# Fitting a minibinder to a PAC domain

A binding site that mixes hydrocarbon with charge poses a problem of compromise: a partner must cover the nonpolar surface without leaving polar groups deprived of both water and hydrogen bonds. The target here, a PAC domain-containing protein from Candidatus Campbellbacteria, presents such a site, formed by a helix and a neighbouring sheet.

Target sequence: MDNENKLISEQYKIIAETSPDCIKLFDKDGNLLYINPGGLKEHGLESIESAIAQNWKAVDTIIDADKPAFLEGLKKAQSGEIVTIEIRHNDTVKERETCLETMAPVKSDKGEIIGIFGVSRDITDIKKMEKEIEQKKSALEKQVEEKTRDLKYKIEELEKINSFMVNRELRMVELKRKIDELESKS

Starting binder, 68 residues: MEYYLQDFAVPLVFFAGDGEILDVRESEDEDGIITITADVKMPDGKYKRLVFEYDKKTDEPSVWVYEN

Modelled complex:
């Protein structure tokens, strides 16, 4: 009975189709073979066929500063390495500013590299949270510095008062001694 | 904790094409390496096997495609 196998196939098709990540397959030369629906949506592409026809390239979605790292990572994957890098997208990708890009080789049973598997995970919200935490940390550090300065001023003022009171006590002791001396001469 | 299934599902569906995914088995070894093996029956009657390995410590995937 093929019902169990049909369910398994449909499960994996749904998982592949509903992933929010941009997941891509390239041939051994780096040409696009497949991009999942999440990736199509991210890049404003109507179909896999459309992306291939217009020679869509992942590197063209990346800011110039990060292109060398992406291209080096692709070369390493083509040589058999698994590479993970952070890349920043240019304005062609509206809501995914920063992605974590993993590129891994796809191998045959003989160990030959037949393609490259690429996963782009949106980490923009994580980066925004990190920035917010750093801003709160900076503000808290300034607050601690201000309170420490206030405490330092209060300590200095208390030290002045204490010094004044000690000097006053010493003068009173000395005056009492002089009074006792004068009274005993009488 | 099945985040790596998304990474596997796309190459599986791609290389399966018009084929039928028959069996998917998952195991984890003592070192934290996840292995997922899928058998696919192609329309011409030939078989493919996809093997996905995922290192939970490094988040590094590996994909193999076996034909015939």
């Amino acid at each position: 009975m093929d019902n169990e196998n049909k369910l398994i196939s449909e499960q994996y098709k749904i998982i592949a189709e509903t992933s929010p990540d941009c997941i891509k397959l390239f041939d051994k030369d780096g040409n696009l073979l497949y991009i999942n629906p999440g990736g199509l949506k991210e890049h404003g592409l109507e179909s896999i066929e459309s992306a291939i026809a217009q020679n869509w390239k992942a590197v063209d979605t990346i800011i110039d500063a990060d292109k060398p790292a992406f291209l080096e990572g692709l070369k390493k994957a083509q040589s058999g390495e698994i590479v993970t890098i952070e890349i920043r997208h240019n304005d062609t990708v509206k809501e995914r500013e920063t992605c974590l890009e993993t590129m891994a080789p796809v191998k045959s049973d003989k160990g030959e590299i037949i393609g490259i598997f690429g996963v782009s995970r949106d980490i923009t919200d994580i980066k925004k949270m990190e920035k917010e935490i750093e801003q709160k940390k900076s503000a808290l550090e300034k607050q601690v510095e201000e309170k420490t300065r206030d405490l330092k001023y209060k300590i200095e003022e208390l030290e002045k008062i204490n010094s004044f009171m000690v000097n006053r006590e010493l003068r009173m002791v000395e005056l009492k001694r002089k009074i006792d001396e004068l009274e005993s001469k009488s | 904790m099945e985040y790596y299934l998304q990474d596997f599902a796309v190459p599986l569906v791609f290389f399966a094409g018009d084929g039928e995914i028959l069996d998917v088995r998952e195991s984890e070894d003592e070192d934290g390496i996840i292995t997922i093996t899928a058998d696919v029956k192609m329309p011409d009657g030939k078989y493919k096997r996809l093997v996905f390995e995922y290192d939970k410590k490094t988040d590094e995937p590996s994909v193999w495609v076996y034909e015939n």

The binder lays its first helix across the site, sets its first strand against the target helix, and pairs its fourth strand with the target backbone. All structures and binding effects described here are computed, not measured. Each step modifies the running best, initially the starting binder.

## The binder helix and its flanking strands

Step 1 combines Q6L, F15L, I21K and V63Y. Binder Q6 hydrogen-bonds to target S19, F15 covers target L25 and V106, I21 meets target I8 and S9, and V63 rests on target V106 and F117. The short version for this set: likely much worse binding, so it is dropped. The binder shifts position, L6 loses the hydrogen bond, L15 leaves target L25, and K21 makes only glancing contact. Y63 additionally reaches target A104. Lost packing plausibly contributes, but no single replacement can be blamed.

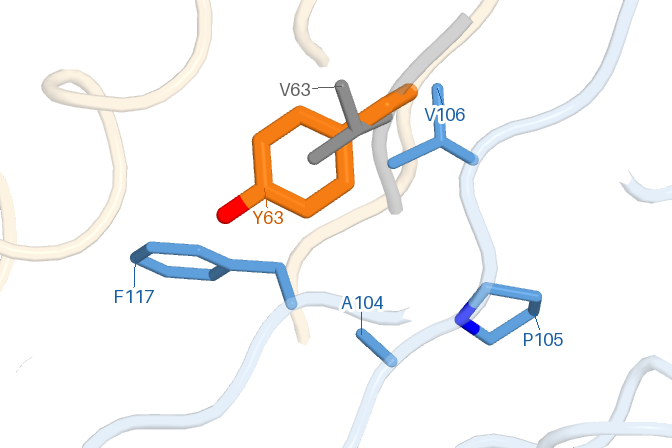
V63Y beside target A104, P105, V106 and F117, with the old side chain gray, the new one orange and target residues blue. Dashes in these pictures mark polar contacts in a single prediction; some don't hold up in repeat predictions, and the text doesn't count them.

Step 2 tries Q6E, V13E, V24A and E60Q. Binder Q6 bonds to target S19, V13 touches target Y12, K13 and A16, V24 touches target Y12, and E60 lies on target I82. Owing to these replacements, the modelled complex weakens greatly, and the starting binder stays. No reliable binding arrangement emerges, so there are no contacts to read. Adding charge and removing hydrocarbon around target Y12 is one possible cause.

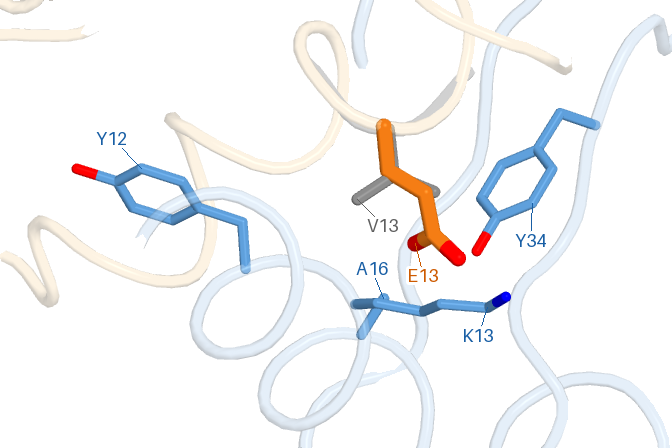
V13E with target Y12, K13, A16 and Y34.

Step 3 brings E20Q, E60N, S62I and W64N. Binder E20 touches target N5 near the like charge of target D2, E60 rests on target I82, S62 grazes that same residue, and W64 lies along target K107. When introduced into this binder, the set impairs predicted binding and is discarded. Q20 escapes the charge repulsion and I62 settles on target I82, but N64 scarcely reaches target K107. Losing the ring that covers the lysine's hydrocarbon stem may outweigh those gains.

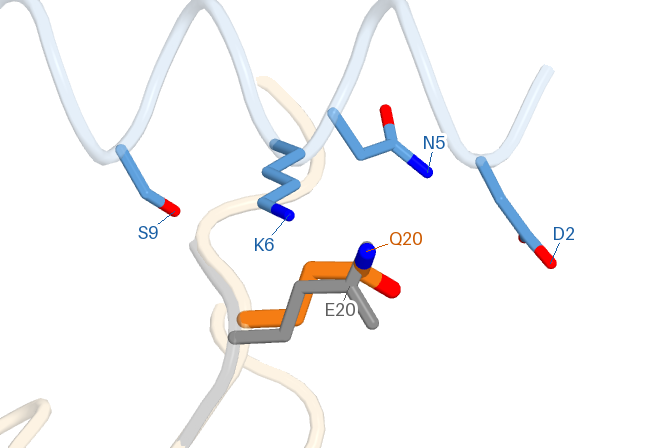
E20Q with target D2, N5, K6 and S9.

Step 4 makes F14L, E20Y, S62T and W64F. Binder F14 sits against target L25, L33 and Y34, while E20, S62 and W64 meet the target as before. In silico, the variant's affinity falls far below that of the running best, which stands. Again the binder finds no dependable placement. Shrinking F14 within its hydrophobic patch is a reasonable suspect, though it is never tested alone.

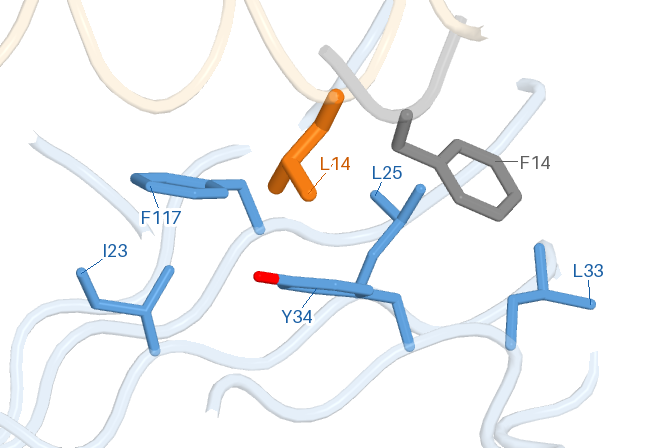
F14L with target I23, L25, L33, Y34 and F117.

## Where the helix meets the target sheet

Step 5 is P11F alone. Binder P11, within the helix, contacts target L25 and F117. P11F versus the running best in predicted binding: advantage to the variant, which is carried forward. F11 lies against target F117 but not L25. Contacts shift elsewhere too, and binder Q6 loses its bond to target S19. The gain may come from aromatic packing, from restoring the helical backbone NH that proline lacks, or from both.

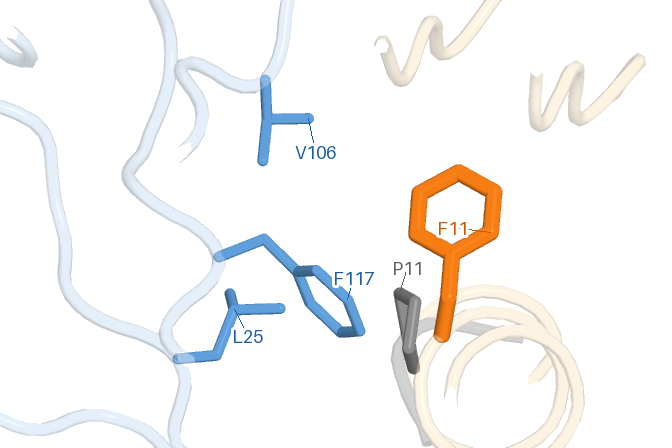
P11F with target L25, V106 and F117.

Step 6 is D7Q. Binder D7 lies on target F117 and V119, close to the negatively charged target D21. The short version for D7Q: likely better binding, and it joins P11F in the running best. Q7 keeps both packing partners, and binder Q6 regains its bond to target S19. A neutral amide presumably relieves the repulsion and costs less to bury than a carboxylate.

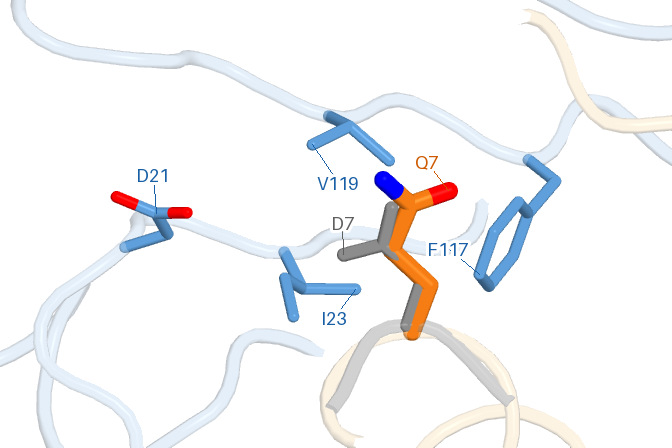
D7Q with target D21, I23, F117 and V119.

## The paired strand and the helix face

Step 7 is W64Y, at the binder ring that lies along target K107. With W64Y, the modelled complex stays about as strong as before, and tryptophan is retained. Y64 makes the same contact, suggesting that a smaller ring covers the lysine adequately.

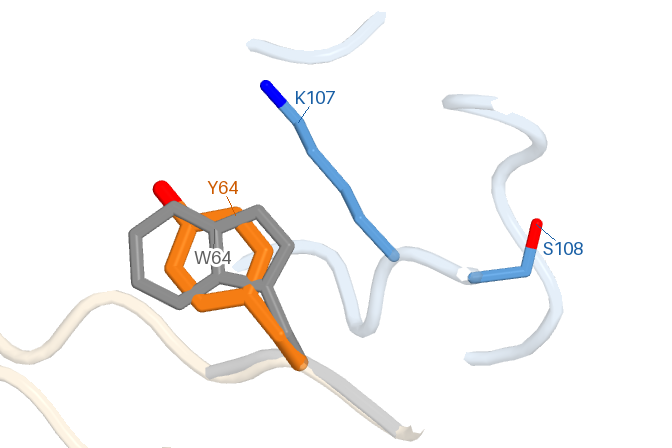
W64Y with target K107 and S108.

Step 8 is V10A. Binder V10 nestles among target A16, I23 and Y34. When introduced into this binder, V10A has no clear effect on predicted binding and is not adopted. A10 still touches target I23 and Y34 but leaves A16, while binder F52 gains contact with target F117. Alanine's preference for helices may offset the lost bulk.

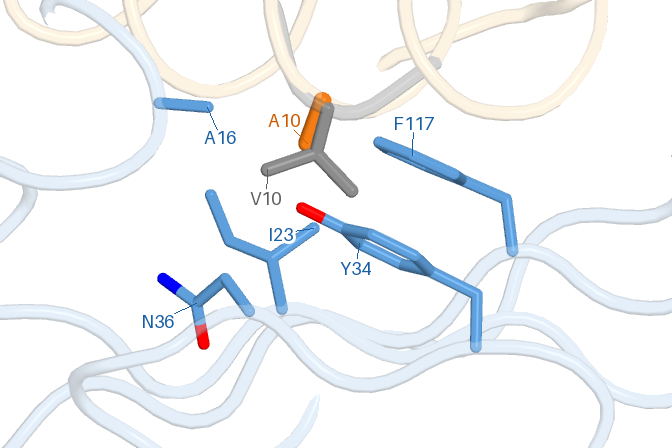
V10A with target A16, I23, Y34, N36 and F117.

Step 9 combines M1L, Q7N, F15H and Y66H. Binder M1 touches target I15, Q7 target F117 and V119, F15 target L25 and V106, and Y66 target D109. In silico, the variant's affinity declines relative to the running best, so it is set aside. L1, N7 and H66 keep their partners, whereas H15 only brushes its own. A smaller, more polar ring probably suits that aliphatic patch poorly, although the other replacements may share responsibility.

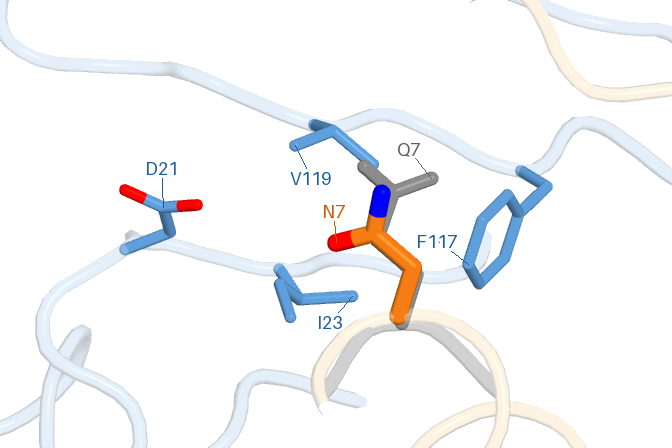
Q7N with target D21, I23, F117 and V119.

Step 10 applies Q6D, V10A, V24I and V63P. Binder Q6 bonds to target S19, V10 meets target A16, I23 and Y34, and V24 touches target Y12. Binder V63 rests on target V106 and pairs with the backbone of target K107. This set versus the running best in predicted binding: advantage to the variant, and all four replacements are carried forward.

D6 keeps the hydrogen bond, A10 gives up target A16, and I24 stays on target Y12. P63 adds contact with target F117 and preserves the backbone bond, which a proline can make through its carbonyl. Binder L5 and F52 now reach target I15 and F117, respectively. V10A alone made little difference, so the benefit probably lies in the other replacements or in the combination.

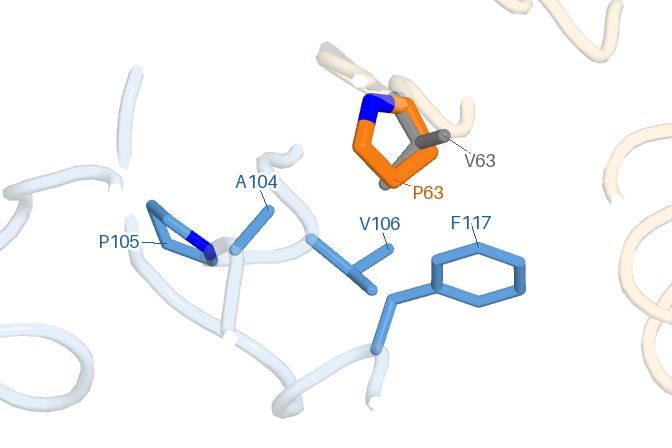
V63P with target A104, P105, V106 and F117.

## The rim of the site

Step 11 is E60M, where the binder glutamate rests on target I82. The short version for E60M: likely no change, so E60 remains. M60 touches the same isoleucine, and the methylene groups of glutamate may already supply what this contact needs.

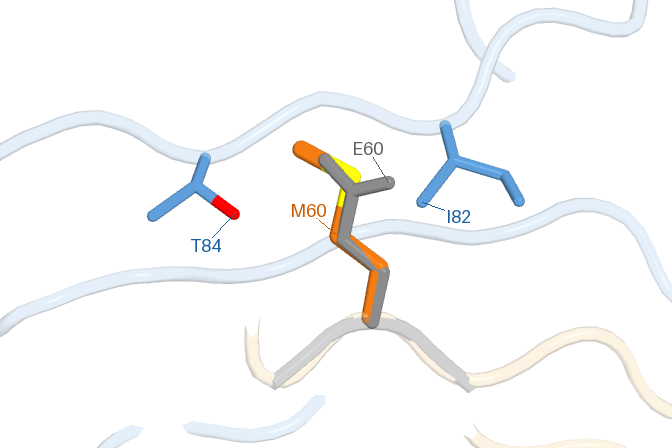
E60M with target I82 and T84.

Step 12 is D59Q. Binder D59 makes only marginal contact with target R121. With D59Q, the computed complex holds much as before, and the replacement is not kept. Q59 hydrogen-bonds to the arginine, but a bond at the rim probably gains little over bonding to water.

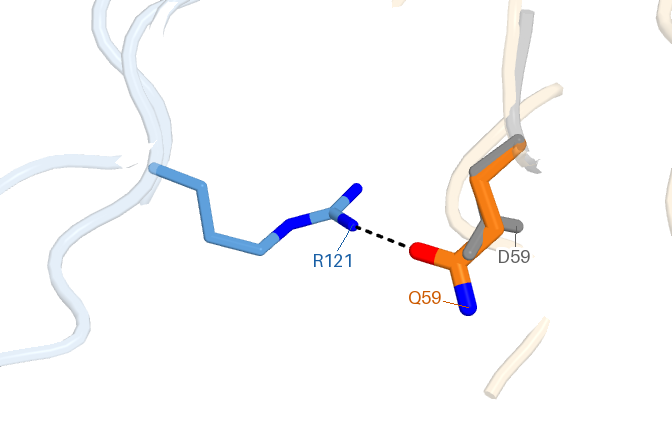
D59Q with target R121.

Step 13 is L22M, at a binder position with no persistent target contact. When introduced into this binder, L22M leaves predicted binding essentially unchanged, and leucine stays. M22 merely skims target N5, apparently too lightly to matter.

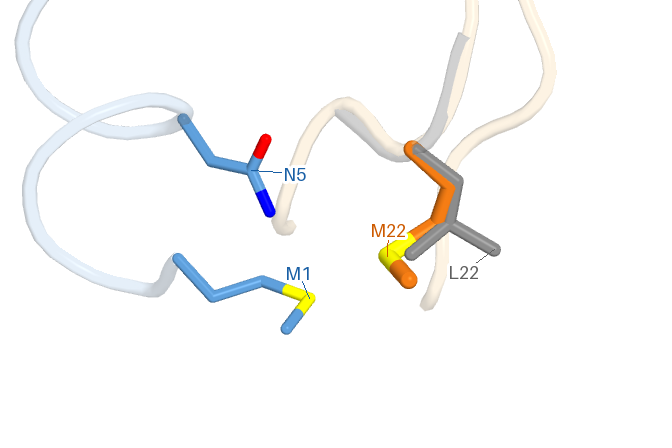
L22M with target M1 and N5.

## Along the target helix

Step 14 tries D6Q, V13Y, E60R and W64Y. Binder D6 bonds to target S19, V13 touches target Y12 and K13, E60 rests on target I82, and W64 on target K107. In silico, the variant's affinity falls below that of the running best, and it is dropped. Q6 keeps its bond, Y64 keeps its contact, and R60 adds hydrogen bonds to target T84 and the I82 backbone. Y13 trades target Y12 for Y34, which binder A10 no longer touches. Disturbed seating of the helix may be the cost, though the cause is not isolated.

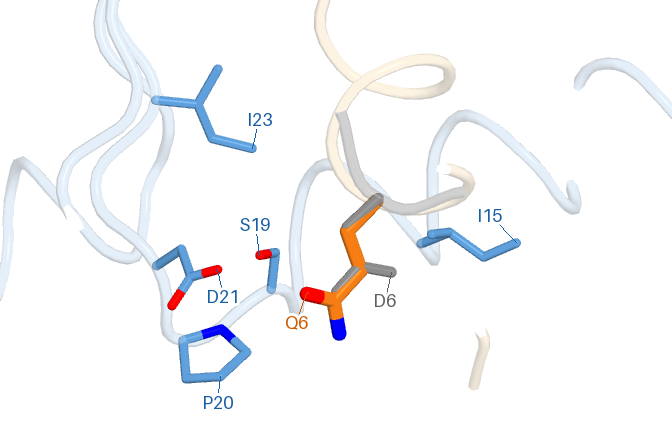
D6Q with target I15, S19, P20, D21 and I23.

Step 15 is A10Y. Binder A10 touches target I23 and Y34. A10Y versus the running best in predicted binding: a large advantage to the running best, which stands. Y10 extends to target A16, S19, N36 and P37, hydrogen-bonding to N36 and the A16 backbone, while binder L5 loses target I15. The added contacts do not explain the decline. Since valine and alanine perform alike here, tyrosine is probably too large to fit without strain.

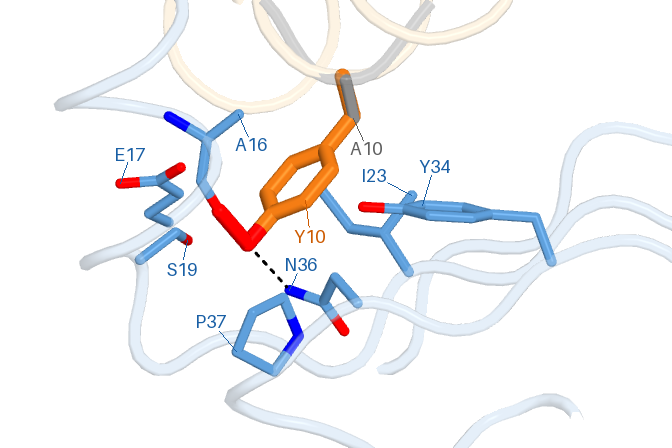
A10Y with target A16, E17, S19, I23, Y34, N36 and P37.

Step 16 is E20L, where the binder glutamate touches target N5. The short version for E20L: likely no change, and E20 is retained. L20 makes the same contact, suggesting that this peripheral position is indifferent to the loss of charge.

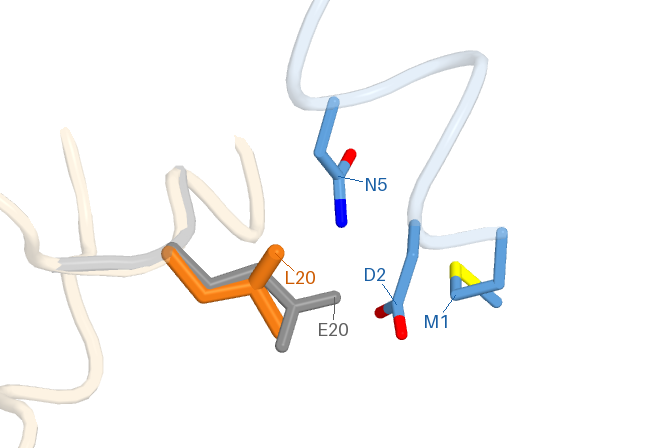
E20L with target M1, D2 and N5.

## The interface as a whole

The best design comes from step 10 and carries Q6D, D7Q, V10A, P11F, V24I and V63P. Its modelled interface is confident, and it is predicted to bind far better than the starting binder.

Final sequence: MEYYLDQFAAFLVFFAGDGEILDIRESEDEDGIITITADVKMPDGKYKRLVFEYDKKTDEPSPWVYEN

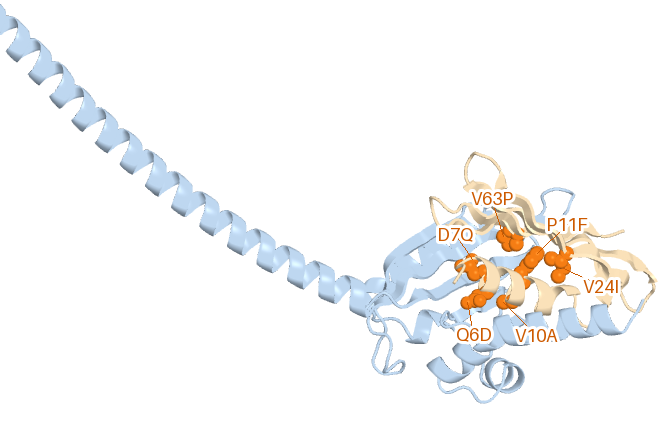
The final complex, with the target pale blue, the binder pale orange and side chains that differ from the start as orange spheres.

The predictions favor a largely nonpolar helix face with side chains sized to their surroundings. The clearest preferences are phenylalanine over proline at binder position 11, against target F117, and neutral glutamine over aspartate at 7, near target D21. Position 10 suits a small residue, either alanine or valine.

Evidence from combined replacements is less certain. It favors keeping binder F14 and F15 over target L25 and its neighbours, aliphatic residues at 13 and 24 against target Y12, and a hydrogen-bonding partner for target S19 at 6. On the paired strand, the favored design has a compact residue at 63, a ring at 64, and backbone bonds to target K107 and D109.

Binder positions 20, 22, 59 and 60 tolerate the single replacements tried but offer no clear predicted gain. The things to avoid are bulk at 10, negative charge at 7 and, more tentatively, smaller or more polar substitutes for the phenylalanines at 14 and 15.